The target is a translation elongation factor-like protein from Candidatus Niyogibacteria, possibly just one domain of it.

Target sequence: MAKDKPLGKVSHYFDKAMVAVIKLDGGLKVGDEVKFVKGEEEFSQTIDSMQIEHESIKSAKKGQETAVKVNQPAREGTLVYKA

Starting minibinder sequence: PEEYAEDLEELVEKIEKVEQSKEMKEAKKDLKKIVKLLKKGKKVSKKEVIKAIKKVIKKNVKNIKEGKFGKKGRRVIKYVLFLLHHILEVLENQ

The two are predicted to dock like this:
Amino acid sequence: MAKDKPLGKVSHYFDKAMVAVIKLDGGLKVGDEVKFVKGEEEFSQTIDSMQIEHESIKSAKKGQETAVKVNQPAREGTLVYKA
Amino acid sequence: PEEYAEDLEELVEKIEKVEQSKEMKEAKKDLKKIVKLLKKGKKVSKKEVIKAIKKVIKKNVKNIKEGKFGKKGRRVIKYVLFLLHHILEVLENQ
Repeated sequence: MAKDKPLGKVSHYFDKAMVAVIKLDGGLKVGDEVKFVKGEEEFSQTIDSMQIEHESIKSAKKGQETAVKVNQPAREGTLVYKA
Repeated sequence: PEEYAEDLEELVEKIEKVEQSKEMKEAKKDLKKIVKLLKKGKKVSKKEVIKAIKKVIKKNVKNIKEGKFGKKGRRVIKYVLFLLHHILEVLENQ
């Protein structure tokens, strides 16, 4: 069965802030719904905000890292899929 | 935001694992100062904490633009900037 290619992968997770830094392999925009998957755990959410380094952004593309606020833990290694 | 000190301390540990340039050593010192301020909680003014964070962000954005960090150092400093910006937003929206 063909599996969807991940949109990206969490490269770092700030546990107390609940912010995940995602290394992107595809485009992502504020308003997109995504699914975070690691092992048997998964959850979906809408992306409400994104930033690069110290600036808020509305979209990011392949090769960029973006920080997003997450509703559940998304530790390093979590895969991100377009939902 | 006192709990965000733990996220910052994790980044300090990452800094210690990369090449220790003058700018990286200064960033480590600056981060430790911010950790101390965050741990003080309501004993220090929110305005003072915001000012300290903005100063560190500005300095290290400049250092990145000037190529002051190696590849691994730049990556860690980018994580620092992601976290500091988040903390700043939280403090400014309280």

All structures and changes in binding described here come from computation, not from measurement.

## Y4A and H86V

What happens when the starting binder takes two smaller side chains, Y4A in helix 1 and H86V in helix 4? Predicted binding is weaker. Y4 lies against the target's loop residues K16 and A17, whereas alanine only grazes A17. H86 reaches the target's A17, V19 and K69, and valine keeps just V19. Both substitutions uncover target surface, which probably explains the loss. The starting design remains the current lead.

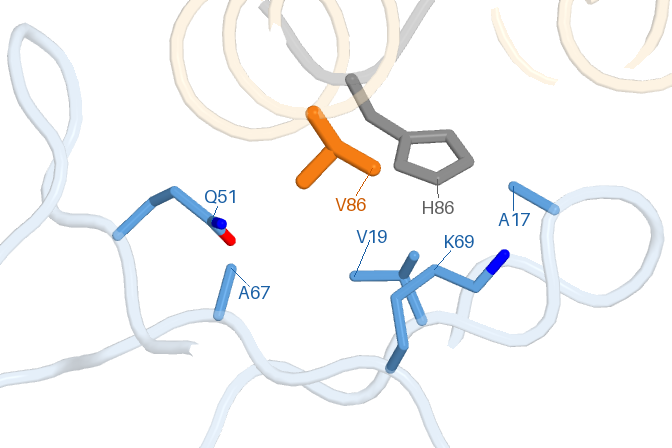
H86V near target A17, V19 and K69, with the old side chain gray, the new one orange and target residues blue. These views use one predicted model apiece and draw its polar contacts as dashes; a bond that most other predictions lack is treated as absent in the text.

## K78R, F82I and H85N

How does helix 4 respond to K78R, F82I and H85N together? This mutant ranks better. R78 preserves the salt bridge to the target's E53, and N85 keeps histidine's hydrogen bonds to the target's Q51 and H54 backbone. I82 stays against the target's V21 and A67, gives up I52 and a backbone hydrogen bond with E53, and newly touches F14. A branched aliphatic side chain may fit this hydrophobic strand surface better, though no substitution can be credited alone. All three enter the current lead.

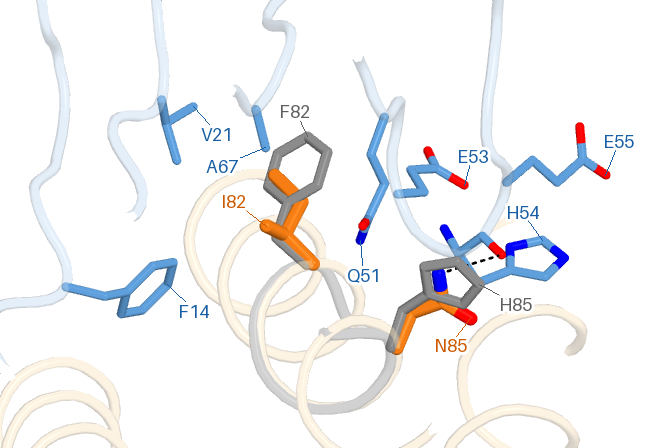
F82I and H85N among target F14, V21, Q51, E53, H54 and A67.

## E6I and R75K

Does it matter if the binder takes E6I in helix 1 and R75K in helix 4? The ranking is essentially unchanged. I6 still rests against the target's K16 but cannot form glutamate's salt bridge. K75 hardly reaches the target's E65, which arginine paired with. These salt bridges seem dispensable here, perhaps because water competes well for exposed charges. Neither substitution is kept.

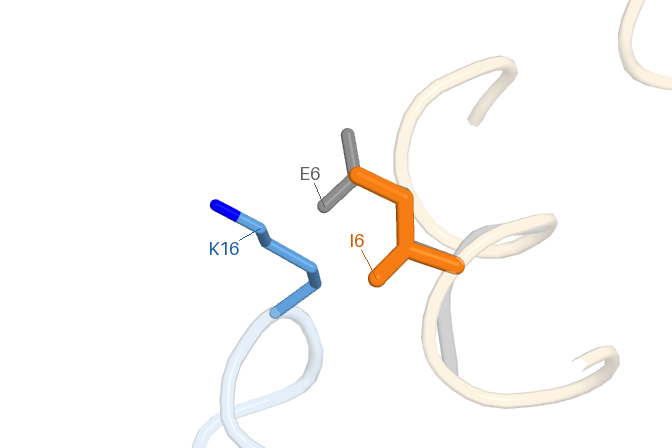
E6I beside target K16.

## Y79W and L83I

What about a larger ring and a different branch point in helix 4, Y79W with L83I? The calculation favors the pair. Like tyrosine, W79 lies on the target's H12 and V21 and hydrogen-bonds to E65, although the bond to S11 goes. I83 meets the target's F14, as leucine did. The broader indole may cover the strands more fully, and isoleucine may fit more snugly. Both join the current lead.

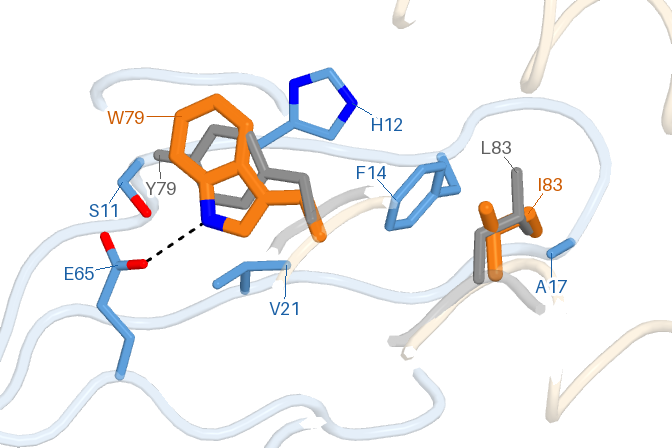
Y79W and L83I with target S11, H12, F14, V21 and E65.

## R75M and I83M

Can methionine serve twice in helix 4, as R75M and I83M? The mutant is predicted to bind worse. M75 leaves the interface, giving up the salt bridge to the target's E65 but also relieving a like-charge approach to K23. M83 keeps the target's F14 and adds A17, while the binder's I82 loses its backbone hydrogen bond to the target's Q51. Since R75K was tolerated alongside E6I, the flexible methionine at 83 is a plausible culprit. The current lead stands.

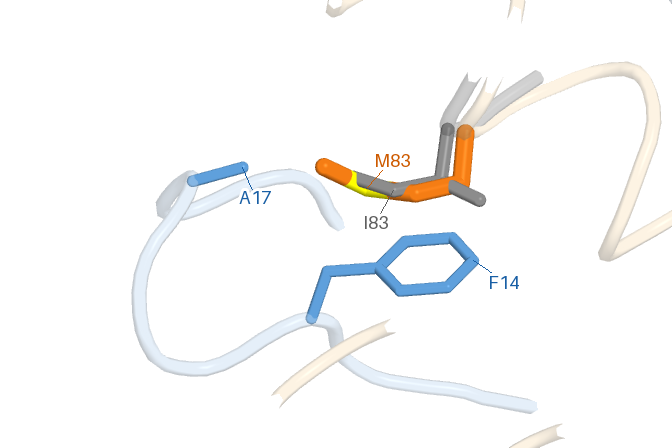
I83M next to target F14 and A17.

## L11N and R75H

Where do L11N in helix 1 and R75H in helix 4 take the design? Predicted binding becomes far weaker. L11 nestles against the target's H12 and F14, and asparagine replaces that packing with a hydrogen bond to H12. H75 scarcely meets the target's E65. That salt bridge has been lost before at little apparent cost, so suspicion falls on placing a polar amide beside the target's aromatic rings. Both substitutions are dropped.

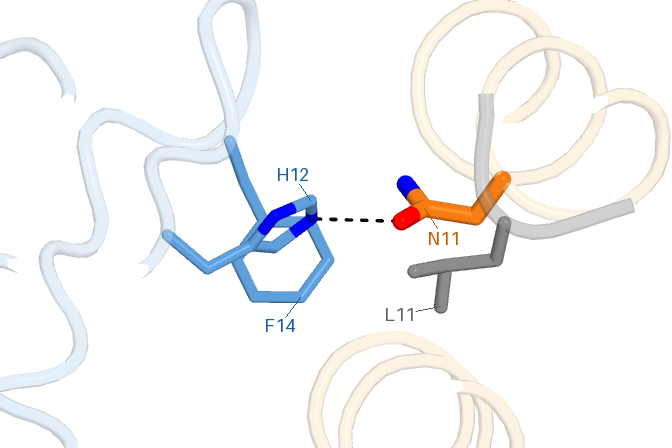
L11N beside target H12 and F14.

## Y4H and D7E

Will helix 1 accept the conservative pair Y4H and D7E? This mutant ranks far worse. H4 still touches the target's K16 and A17. Like aspartate, E7 lies against the target's F14 and K16 and hydrogen-bonds to the backbone of D15, K16 and A17. The losses are nearby: the binder's E6 comes away from the target's K16, and its E10 and K14 from the target's H12. Glutamate's extra methylene may nudge the helix out of place, though H4 could contribute. The current lead keeps Y4 and D7.

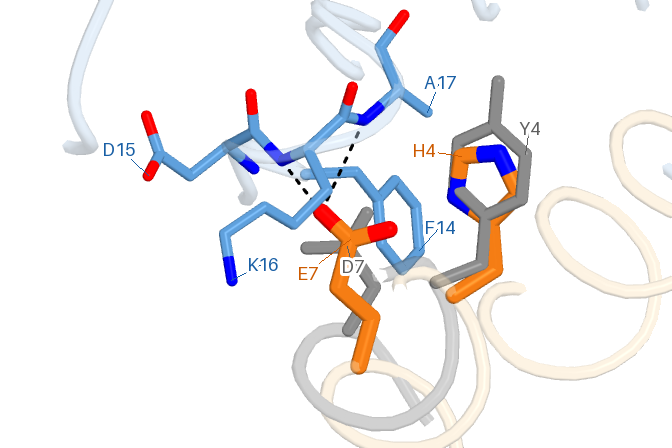
D7E and Y4H with target F14, D15, K16 and A17.

## I57V and I83L

Suppose helix 3 takes I57V and helix 4 returns to leucine through I83L: what follows? The calculation disfavors the change. V57 still meets the target's H54 and L83 still meets F14, so the contacts do not explain the result. It fits a preference for isoleucine at 83, but the methyl group removed at 57 could matter too. Both isoleucines stay.

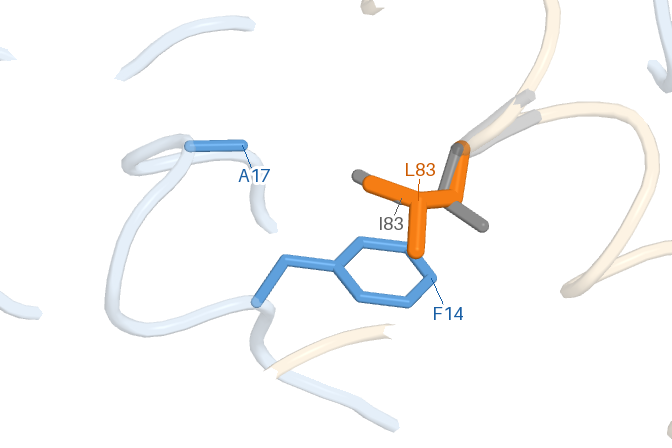
I83L near target F14 and A17.

## Y4M and D7H

How does helix 1 fare with Y4M and D7H? It yields a design predicted to bind much worse. M4 merely brushes the target's K16 and A17. H7 hydrogen-bonds to the backbone of the target's K16 but loses the bonds to D15 and A17. A carboxylate can accept hydrogen bonds from several backbone amides at once, which an imidazole cannot readily copy. The binder's E6, E10 and K14 also lose packing contacts, and the mutant is set aside.

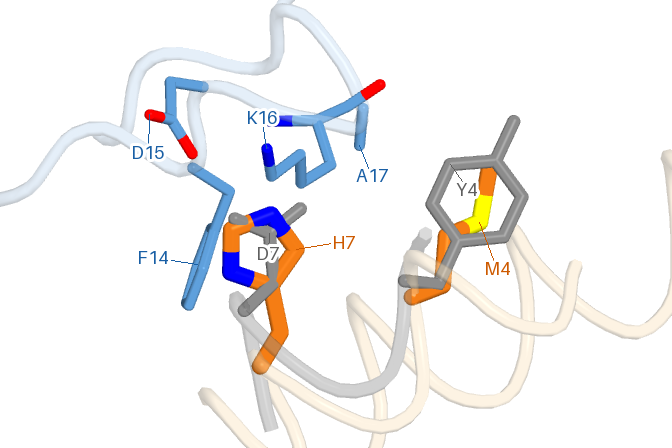
D7H and Y4M at target F14, D15, K16 and A17.

## R78L and H86A

What comes of two nonpolar replacements in helix 4, R78L and H86A? The ranking falls a long way. L78 touches the target's E53 without a salt bridge, although the binder's R74 picks one up. A86 is too short to reach the target's A17 and V19. With the charge pair partly replaced, the vacated hydrophobic patch may be the larger cost, in keeping with H86V. The current lead is retained.

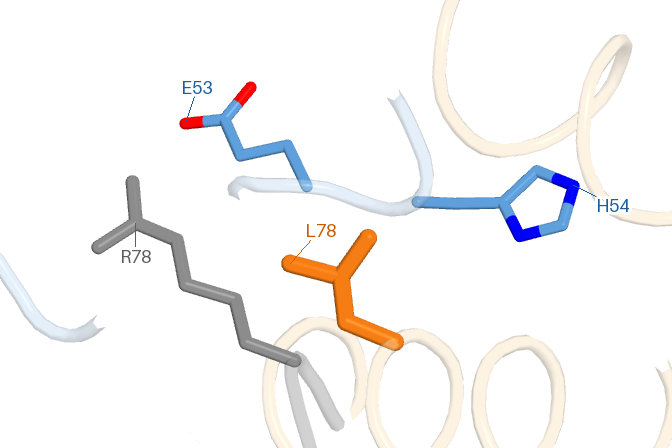
R78L beside target E53 and H54.

## E3Q, L81E and N85L

What if E3Q in helix 1 accompanies L81E and N85L in helix 4? Predicted binding weakens. Q3 keeps its contact with the target's K16, and L85 with H54. Position 81 switches from packing against the target's E53 to touching and hydrogen-bonding with H54, and the binder's I57, R78 and I82 each lose a contact around that loop. A new negative charge so near the target's E53 may unsettle the region. None of these is carried forward.

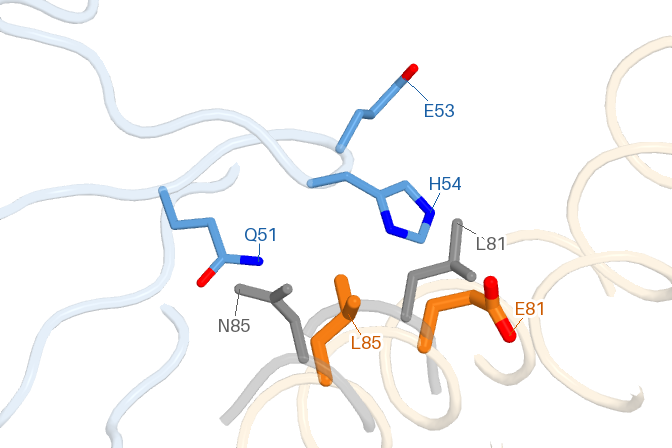
L81E and N85L with target Q51, E53 and H54.

## E3S and L11M

Is helix 1 sensitive to E3S with L11M? The mutant ranks about level with the current lead. S3 still touches the target's K16, and M11 covers the target's H12 and F14 as leucine does, though the binder's K14 slips off H12. Compared with L11N, this suggests that position 11 needs nonpolar packing more than leucine itself. The current lead does not change.

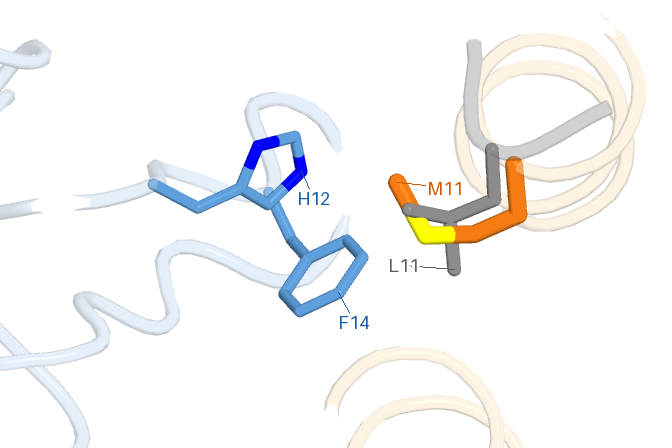
L11M against target H12 and F14.

## D7Y and I64K

What does the calculation make of D7Y in helix 1 with I64K in helix 3? It strongly disfavors them. K64 gains a salt bridge to the target's E53, which isoleucine only skimmed. Y7, however, loses the target's F14 and keeps a backbone hydrogen bond only to K16, while the binder's E3 and Y4 lose their hold on that loop. The bulky ring probably crowds out its neighbors, and the new salt bridge does not rescue the mutant. It is discarded.

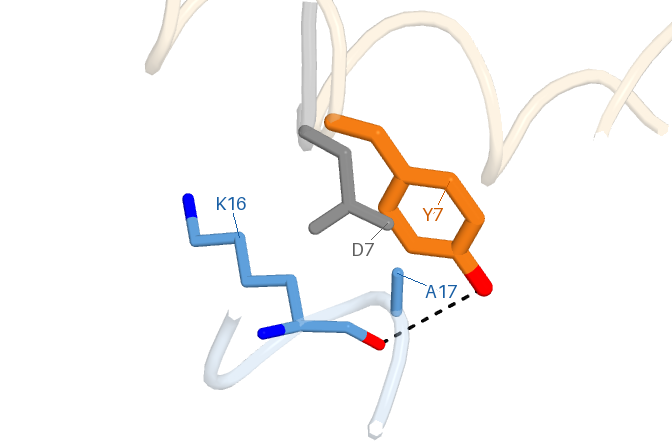
D7Y near target K16 and A17, with the old binder laid onto the new pose.

## V61S, I83L and H86G

How do V61S in helix 3 and I83L and H86G in helix 4 play out? Together they rank much worse. S61 largely gives up valine's contact with the target's H54, L83 keeps F14, and G86 has no side chain to offer A17 or V19. Lost packing is a likely cause, and glycine also tends to destabilize helices. The current lead is left as it is.

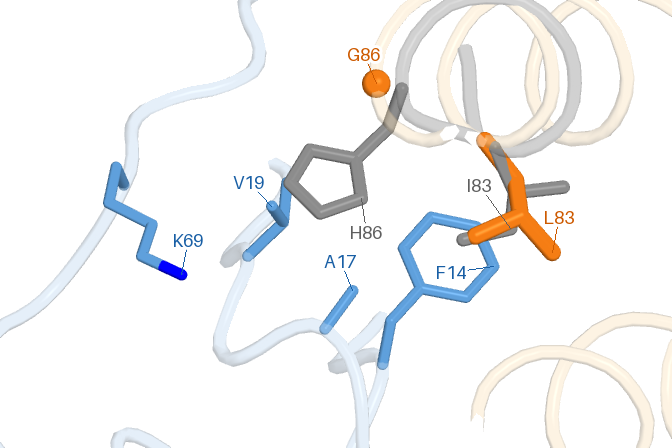
I83L and H86G with target F14, A17, V19 and K69.

## E6N and K14A

What is the effect of neutralizing two helix 1 residues with E6N and K14A? Predicted binding is much weaker. N6 loses the salt bridge and nearly all contact with the target's K16. A14 no longer reaches the target's H12, and the binder's E10 leaves it too. E6I was tolerated and kept its packing, so side-chain contact may count for more than charge here. Asparagine's poor helix propensity could add to the loss. Neither substitution is adopted.

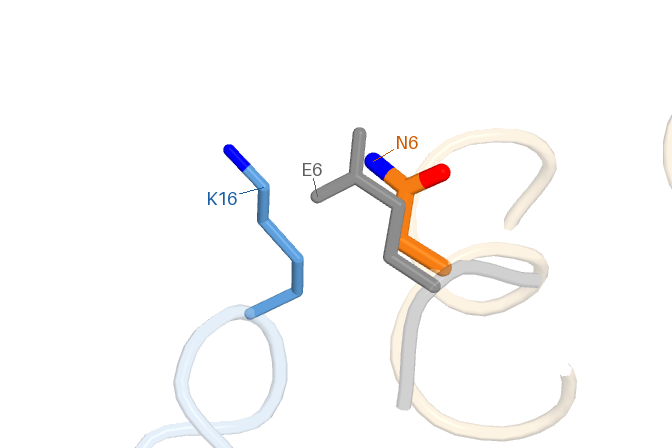
E6N near target K16.

## D7L and V61T

What do D7L in helix 1 and V61T in helix 3 bring? The design is predicted to bind far worse. L7 touches the target's F14 and A17, but its side chain cannot hydrogen-bond to the loop backbone. T61 makes only glancing contact with the target's H54. The whole binder shifts, with its E3 and Y4 losing their contacts on the loop, which suggests that D7 helps fix the pose. The current lead stays.

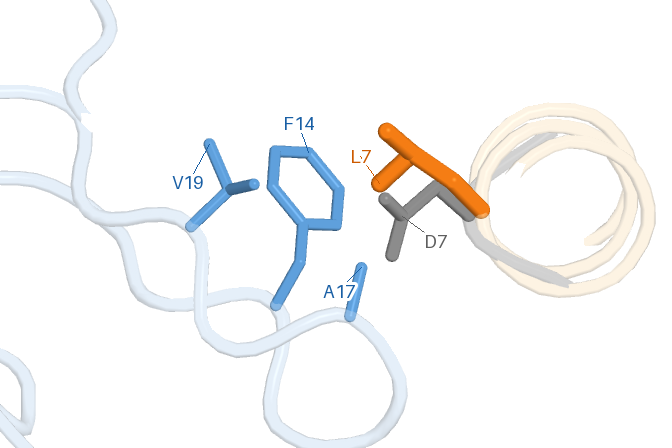
D7L with target F14, A17 and V19, the old binder laid onto the new pose.

## H86F and E92K

How does helix 4 do with H86F and E92K? Predicted binding is stronger. F86 lies on the target's A17 and V19 just as histidine did, but presents a larger, wholly nonpolar ring to these aliphatic residues. Position 92 has no lasting target contact before or after. Phenylalanine is the likelier source of the gain, given how the small residues at 86 fared, though the charge reversal could act indirectly. Both pass into the current lead.

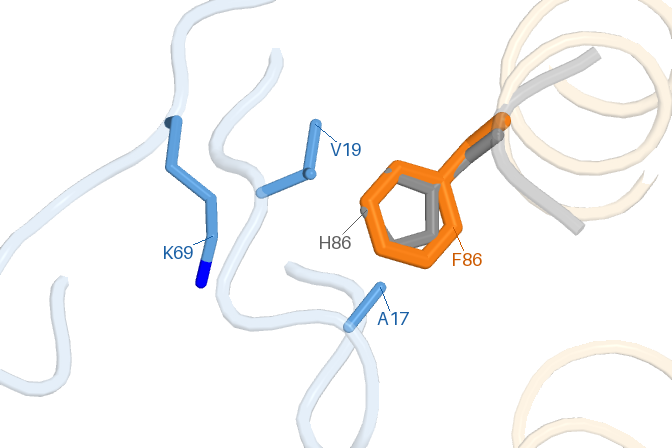
H86F with target A17, V19 and K69.

## D7N and L11F

And what of D7N with L11F in helix 1? The calculation heavily disfavors this mutant. N7 keeps hydrogen bonds to the target's K16 and A17 backbone and bonds to D15, but it lacks aspartate's charge. F11 still meets the target's H12 and F14. Nearby, the binder's Y4 contact and E6 salt bridge with the target's K16 disappear, and the binder's E10 leaves H12 and approaches the like-charged D15. Either the lost charge or the bulkier ring could be disturbing the helix, and neither is kept.

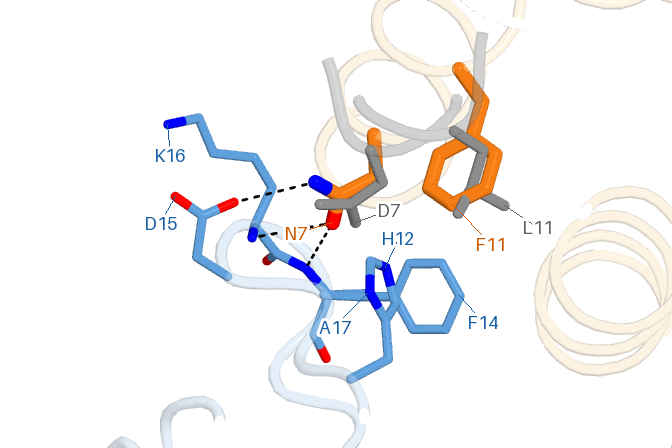
D7N and L11F with target H12, F14, D15, K16 and A17.

## What the target asks of a binder

The best design carries K78R, Y79W, F82I, L83I, H85N, H86F and E92K. It ranks far better than the start, and its interface is predicted with confidence.

Final sequence: PEEYAEDLEELVEKIEKVEQSKEMKEAKKDLKKIVKLLKKGKKVSKKEVIKAIKKVIKKNVKNIKEGKFGKKGRRVIRWVLIILNFILEVLKNQ

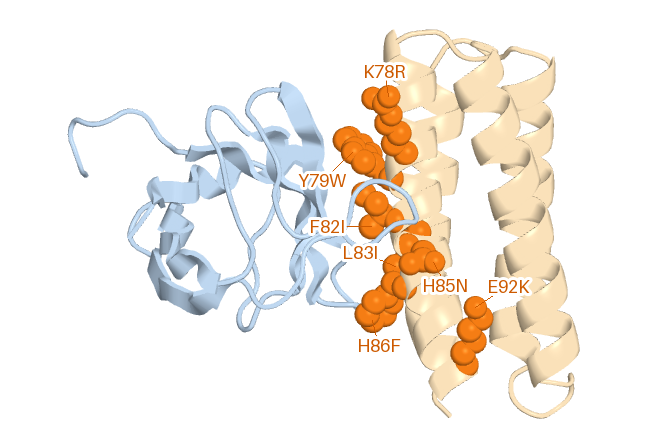
The whole final complex, with the target pale blue, the binder pale orange and side chains that differ from the start as orange spheres.

The predictions favor a binder that covers the target's H12, F14, A17, V19, V21 and A67 with well-fitted hydrophobic side chains. Helix 4 supplies most of them: a broad aromatic at 79, isoleucines at 82 and 83, and phenylalanine at 86. Helix 1 adds leucine or methionine at 11.

They also favor aspartate at binder position 7, hydrogen-bonded to the backbone of the target's D15 to A17 loop, with Y4 alongside and side chains at 6 and 14 long enough to reach the target's K16 and H12. Every mutant replacing D7 ranks far worse, although each carries another substitution. Around the target's E53 and H54, the preferred arrangement is a positive charge at 78, a compact asparagine at 85 and nonpolar residues at 57, 61 and 81.

The calculation argues against small residues at 86, a polar residue at 11, an acid at 81 and any change at 7. Salt bridges from positions 6 and 75 appear less important than close packing and the hydrogen bonds to the target's loop backbone.